# Fitting a minibinder to a Chitinophaga PASTA domain-containing protein

This site on a PASTA domain-containing protein from Chitinophaga posed a mixed chemical problem. Nonpolar side chains lay among loops rich in charged and polar groups, so a binder had to cover the former without leaving the latter short of hydrogen bonds. All structures and binding outcomes here were computed; none came from an experiment.

Target sequence: MVRVYFNPDYTLASPMTNGEVKMENLQHIADVDASDLRTAFEICQNTDTPWTEQQEVNPEPAVAEGTRSIAPGDVLELDGEWYLVGANDFQKI

Starting minibinder, 87 residues: QSPIPLVLLHFNGIAVDLARGKLSKEDGKKRLAYLKKQAKLVSKDEIKANYNNLSKKQQKLLSLVVVGEDVDEDEAVDGMEKIVNNN

Here is the predicted structure of the unmutated complex.
């Protein structure tokens, strides 16, 4: 199970804000039935179908109707470990 | 077979979000500029190795944003929307 968080402080500088993620500002938006970060990330990308409508996804009510794709600056949690979504990798926080 | 680099999946996500109204053009331009910078850090061999595994739309998107480094972000955003919408 991967927990998915939007980072409302997402800017051009994230993860470039000296690597500091303001954990208190993260917004939980969905749980994803996946066992690794890359699979969860791929599930959280919009296609012709909103990613929140997939069987693997249990979205929060606020985003159940659809929302943006997961992007650099957002955060994933797997097995108690927290990861920043980067452009090219996942960075443990 | 190496997995598709994340930066390429991010480009696709931006394009779909713009075309489907999930992302403003202003935010799309900021994210596109950042990702173009990060794409330069990805090996060109990795990009080329995954290119043929991409859909034709994904290939057009990648050509617009990675190969055309001098392309204005306003033109890139408009081009991305047209490609997703089959234009």
């Amino acid at each position: 199970m991967v927990r998915v968080y939007f980072n409302p402080d997402y800017t051009l500088a994230s993860p470039m804000t000296n690597g500091e993620v303001k954990m208190e500002n993260l917004q939980h938006i969905a749980d994803v039935d996946a066992s690794d970060l890359r699979t969860a990330f791929e599930i959280c990308q919009n296609t012709d179908t909103p990613w929140t409508e997939q069987q693997e996804v249990n979205p929060e009510p606020a985003v159940a109707e659809g929302t943006r794709s997961i992007a650099p600056g957002d955060v994933l949690e797997l097995d108690g470990e927290w990861y920043l979504v980067g452009a090219n990798d996942f960075q443990k926080i | 077979q190496s997995p598709i680099p994340l930066v390429l999946l991010h480009f696709n996500g931006i394009a779909v979000d713009l075309a489907r109204g999930k992302l403003s053009k202003e935010d799309g331009k900021k994210r596109l500029a950042y990702l173009k910078k990060q794409a330069k850090l990805v090996s060109k061999d990795e990009i080329k190795a995954n290119y043929n595994n991409l859909s034709k739309k994904q290939q057009k998107l990648l050509s617009l944003v990675v190969v055309g480094e001098d392309v204005d972000e306003d033109e890139a955003v408009d081009g991305m929307e047209k490609i997703v919408n089959n234009n």

Each variant was made from the best design so far, the incumbent, and its mutations were kept only if it took over that role.

## Variant 1

Binder aspartate 17 was changed to tryptophan and arginine 20 to lysine. Asp17 had hydrogen-bonded to target Asn46 and Ser69, while Arg20 had formed a salt bridge with target Asp48. Computed binding went down sharply. All those bonds disappeared, and the bulky indole probably suited this polar spot poorly, though neither mutation was tested alone.

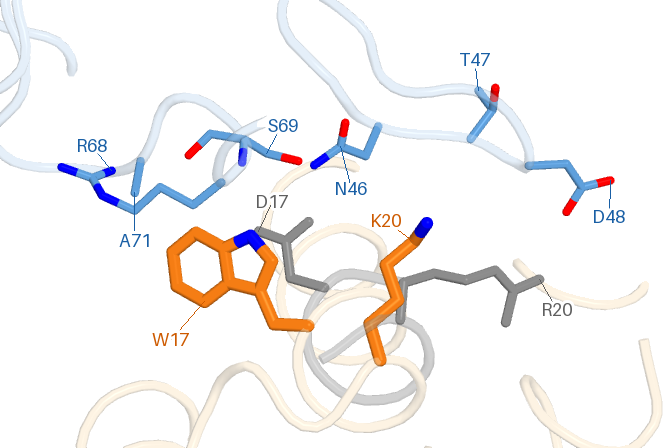
Aspartate 17 to tryptophan and arginine 20 to lysine near target Asn46, Asp48 and Ser69, with old side chains gray, new ones orange and target residues blue. Only one of the repeated predictions is pictured each time, with dashes for its possible hydrogen bonds; some don't hold up in repeat predictions, and the text doesn't count them.

## Variant 2

Tyrosine 34, resting against target Met16 and Pro72, was mutated to leucine. Predicted binding was essentially unchanged. Leucine only grazed target Tyr10, but new contacts, including a hydrogen bond from binder Gln38 to target Ala87, may have compensated.

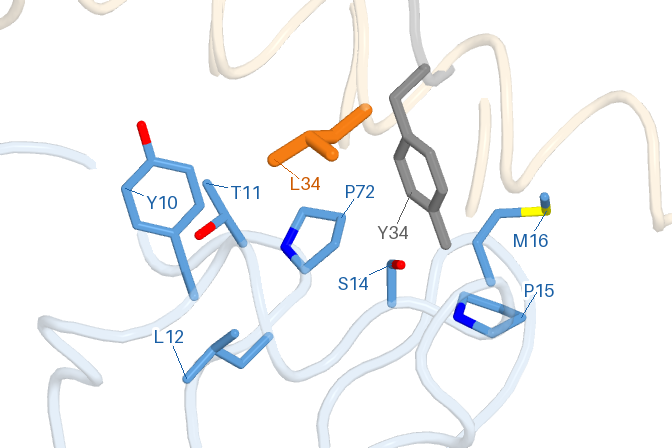
Tyrosine 34 to leucine, with target Tyr10, Met16 and Pro72.

## Variant 3

Arginine 20 to leucine replaced the charged partner of target Asp48. Predicted affinity held about level. Leucine settled against target Asn46, suggesting that the salt bridge was dispensable or that packing made up for it.

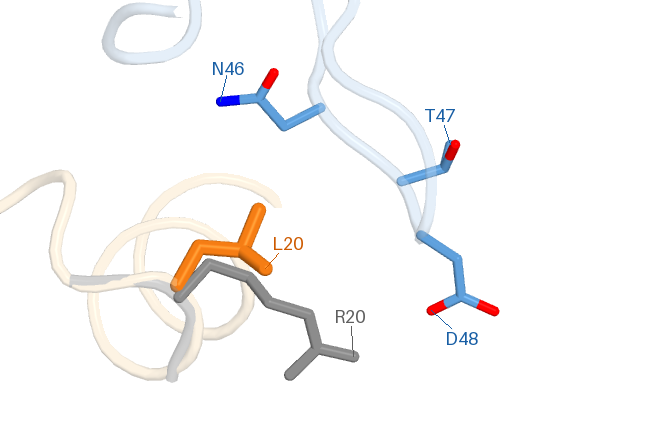
Arginine 20 to leucine, with target Asn46 and Asp48.

## Variant 4

In a binder loop, lysine 22 lay against target Thr67 and Arg68 and was changed to phenylalanine. Computed binding hardly moved. The ring also reached target Asn46 and Gly66, a gain perhaps offset by binder Leu35 leaving target Ala87.

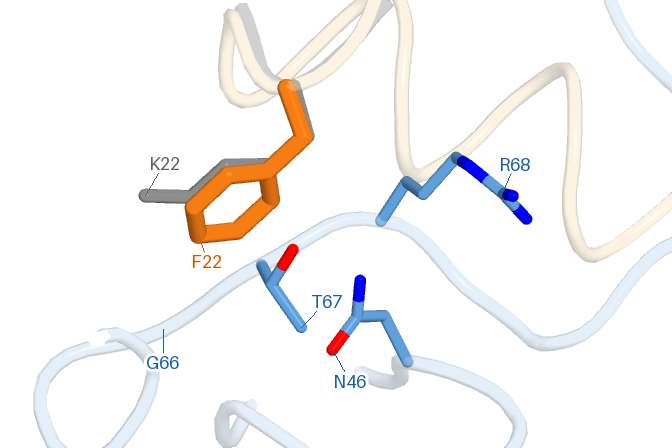
Lysine 22 to phenylalanine, with target Gly66, Thr67 and Arg68.

## Variant 5

Aspartate 17 to glutamate lengthened the side chain that bonded to target Asn46 and Ser69. Predicted binding was much weaker. Glutamate held Asn46 but lost Ser69, and binder Arg20 lost its salt bridge. With the charge preserved, the likely cause was a misplaced carboxylate.

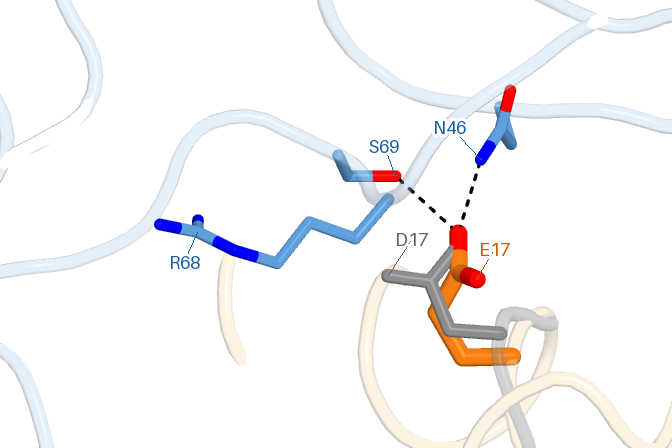
Aspartate 17 to glutamate, with target Asn46, Arg68 and Ser69.

## Variant 6

Leucine 9, which touched target Phe41 and Glu42 from the binder's first helix, was mutated to aspartate. Predicted affinity was lower. Aspartate gained a salt bridge to target Arg38 but sat near the negative Glu42, and the backbone hydrogen bond between binder Val7 and target Ala87 broke. Repulsion and poorer nonpolar packing plausibly outweighed the new ion pair.

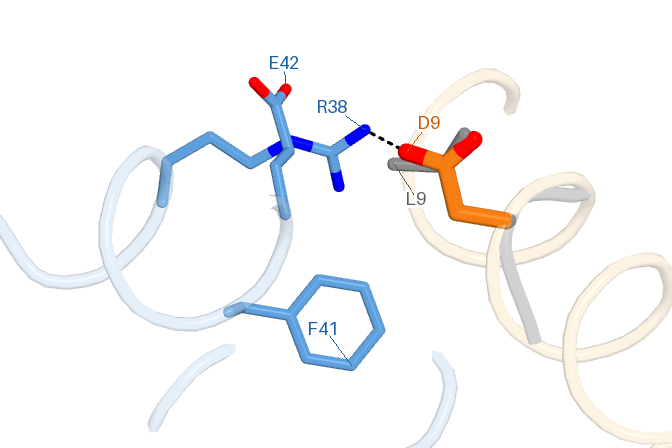
Leucine 9 to aspartate, with target Arg38, Phe41 and Glu42.

## Variant 7

Arginine 31 to alanine trimmed a side chain that touched target Tyr10 and lay near target Arg68. Predicted binding stayed about the same. Alanine made no lasting contact, so lost packing may have been balanced by relief of charge repulsion.

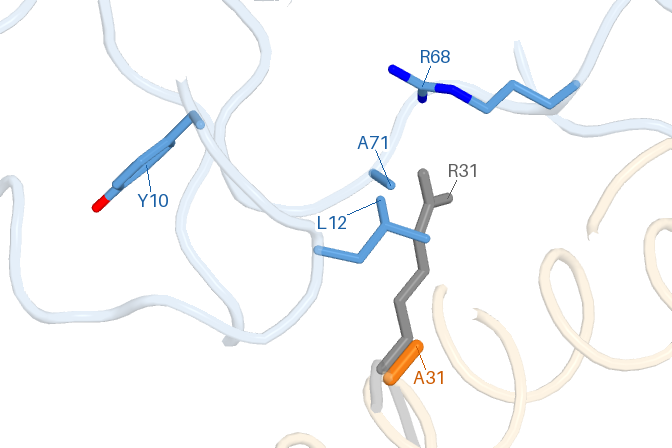
Arginine 31 to alanine, with target Tyr10 and Arg68.

## Variant 8

Leucine 6 to methionine was paired with histidine 10 to tyrosine. Leu6 had touched target Phe41, Asn88, Asp89 and Phe90. His10 had sat among target Phe41, Ala71, Pro72 and Ala87, hydrogen-bonding to the Gly86 backbone.

Predicted binding improved, and this variant became the incumbent. Both new residues kept the old contacts, while the backbones of binder Met6 and Val7 gained hydrogen bonds to target Asn88. Binder Arg20 traded its salt bridge for a bond to the backbone of target Thr47. Flexible methionine and the larger ring may have seated the helix better, but their contributions could not be separated.

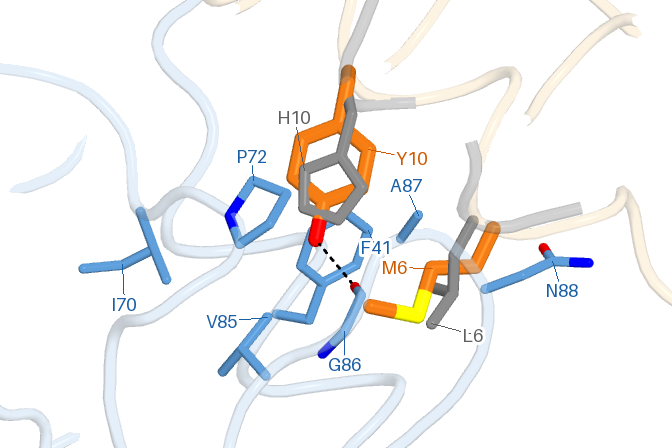
Leucine 6 to methionine and histidine 10 to tyrosine, with target Phe41, Pro72 and Asn88.

## Variant 9

On the binder's second helix, arginine 31 was changed to lysine and tyrosine 34 to isoleucine. In the new incumbent, Arg31 touched target Leu12 and Ala71, while Tyr34 spanned target Ala13, Pro15, Pro72 and Ala87. Computed binding went down. Of those partners, lysine kept only Ala71 and isoleucine only Pro15, so reduced nonpolar coverage was a likely cause.

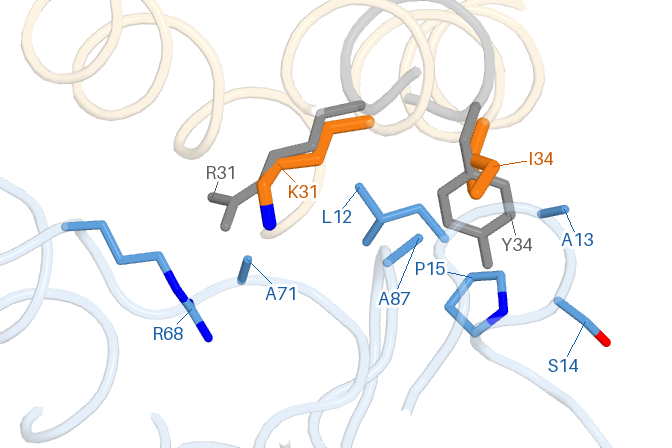
Arginine 31 to lysine and tyrosine 34 to isoleucine, with target Leu12, Pro15 and Ala71.

## Variant 10

Arginine 31 to phenylalanine came with glutamine 38 to glutamate. The arginine had contacted target Leu12 and Ala71, and the glutamine target Ala87. Together the mutations were expected to hurt binding. Phenylalanine met target Leu12 and Pro72, and the glutamate's backbone bonded to target Asn88. However, binder Met6 and Val7 lost backbone bonds to Asn88 and Ala87 respectively, which may have loosened the first helix.

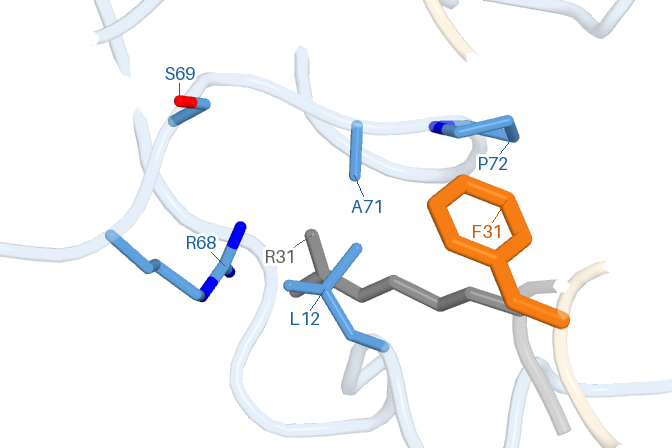
Arginine 31 to phenylalanine, with target Leu12 and Pro72.

## Variant 11

Tyrosine 34 to phenylalanine removed the hydroxyl from the ring covering target Ala13, Pro15, Pro72 and Ala87. Predicted affinity barely shifted. The ring still reached Pro72 and Ala87, suggesting that the hydroxyl contributed little.

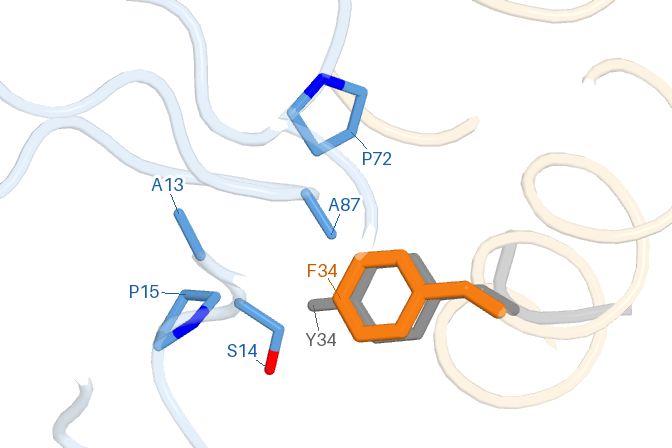
Tyrosine 34 to phenylalanine, with target Pro15, Pro72 and Ala87.

## Variant 12

Aspartate 17, still bonded to target Asn46 and Ser69, was changed to glutamate in the newer incumbent. Predicted binding was reduced. This time the hydrogen bonds survived, but binder Val7, Val16 and Lys22 lost packing against target Ala87, Asn46 and Thr67, respectively. Accommodating the longer side chain probably disturbed the surrounding fit.

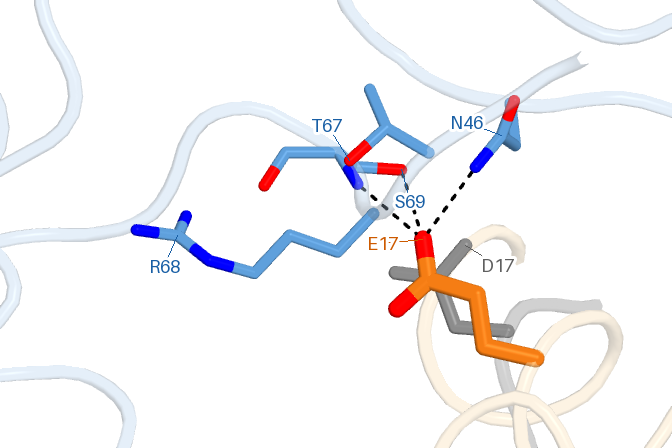
Aspartate 17 to glutamate, with target Asn46, Thr67 and Ser69.

## Variant 13

Leucine 35 to arginine and glutamine 38 to lysine replaced residues that both leaned on target Ala87. Predicted affinity was far lower. Lysine still touched Ala87, but arginine found no stable partner, and binder Val7 lost its packing and backbone bond there. Added positive charge probably suited this nonpolar patch badly, although either mutation could have dominated.

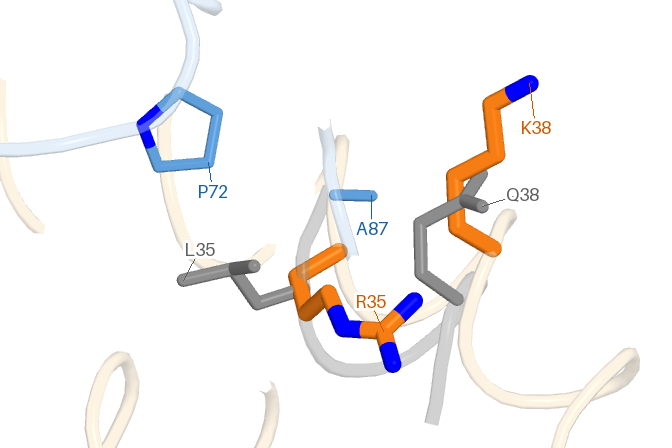
Leucine 35 to arginine and glutamine 38 to lysine, with target Pro72 and Ala87.

## Variant 14

Lysine 57, which formed a salt bridge from the binder's fourth helix to target Asp48, was mutated to arginine. Computed binding went up, making this the incumbent. The bridge persisted, and binder Arg20 now also rested against Asp48. Arginine's broad guanidinium group may have engaged the carboxylate better, though the contacts changed little.

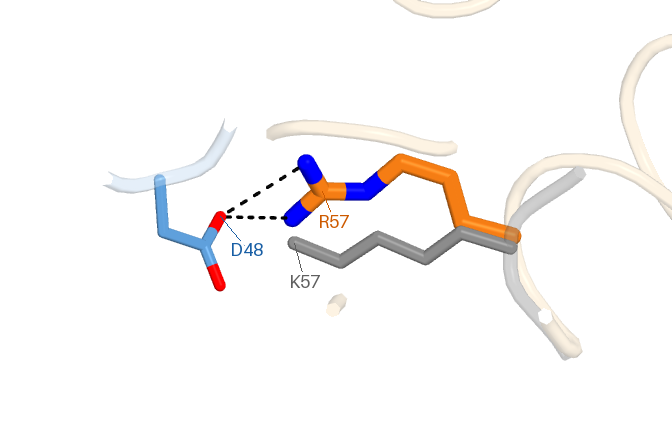
Lysine 57 to arginine, with target Asp48.

## Variant 15

Aspartate 27, which only brushed target Leu12, was changed to glutamate. Predicted binding was much as before. Glutamate made no persistent contact, consistent with a position at the edge of the interface.

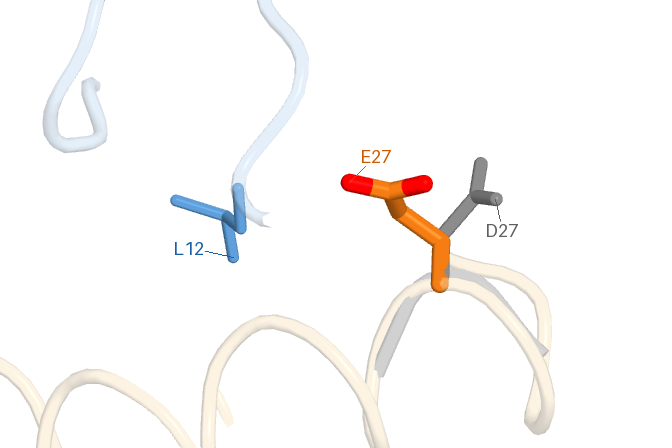
Aspartate 27 to glutamate, with target Leu12.

## Variant 16

Binder tyrosine 10 was returned to histidine, and aspartate 72 was changed to proline. The tyrosine had nestled among target Phe41, Ala71, Pro72 and Ala87, whereas the aspartate, in a loop, had no regular target partner. Predicted binding was weaker. Histidine kept the ring's contacts and proline made none, but binder Val7 lost packing on target Ala87, and binder Arg20 exchanged hydrogen bonds to the target backbone for a salt bridge. This fitted a preference for tyrosine, though proline could also have strained its loop.

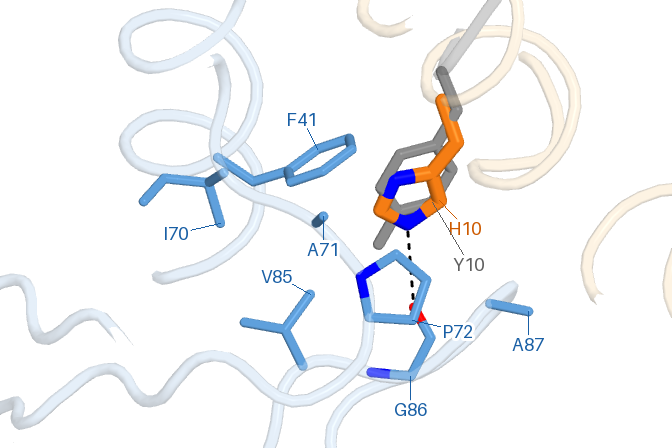
Tyrosine 10 to histidine, with target Phe41, Pro72 and Ala87.

## The final design

Variant 14 was the best overall, carrying leucine 6 to methionine, histidine 10 to tyrosine and lysine 57 to arginine. Its predicted binding was far stronger than the starting design's, and its interface was modelled with confidence.

Final sequence: QSPIPMVLLYFNGIAVDLARGKLSKEDGKKRLAYLKKQAKLVSKDEIKANYNNLSKRQQKLLSLVVVGEDVDEDEAVDGMEKIVNNN

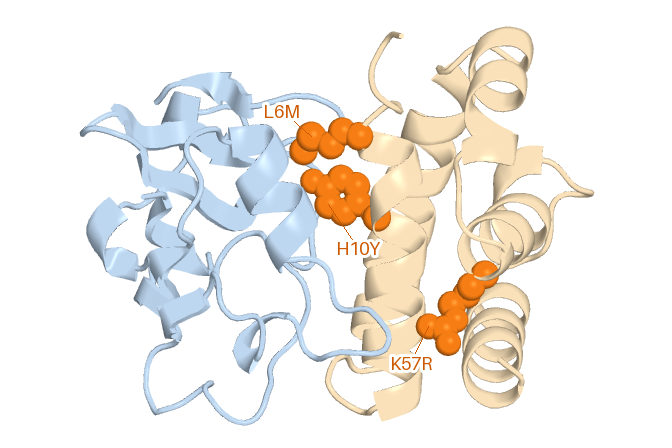
The final complex, with the target pale blue, the binder pale orange and side chains that differ from the start as orange spheres.

## What this target wanted

The predictions favored nonpolar and aromatic side chains on the binder's first helix around target Phe41: methionine at 6 together with tyrosine at 10, and leucine over aspartate at 9. Against the polar loops, they favored a short aspartate at binder position 17 for target Asn46 and Ser69, and arginine at 57 for target Asp48.

Binder positions 20, 22, 27, 31 and 34 tolerated the single mutations tried, without predicted gain. The predictions argued against lengthening residue 17, combining lysine 31 with isoleucine 34, and the paired mutations that put charge at 35 or 38. They also favored preserving the backbone hydrogen bond between binder Val7 and target Ala87, since every variant that lost it had weaker computed binding.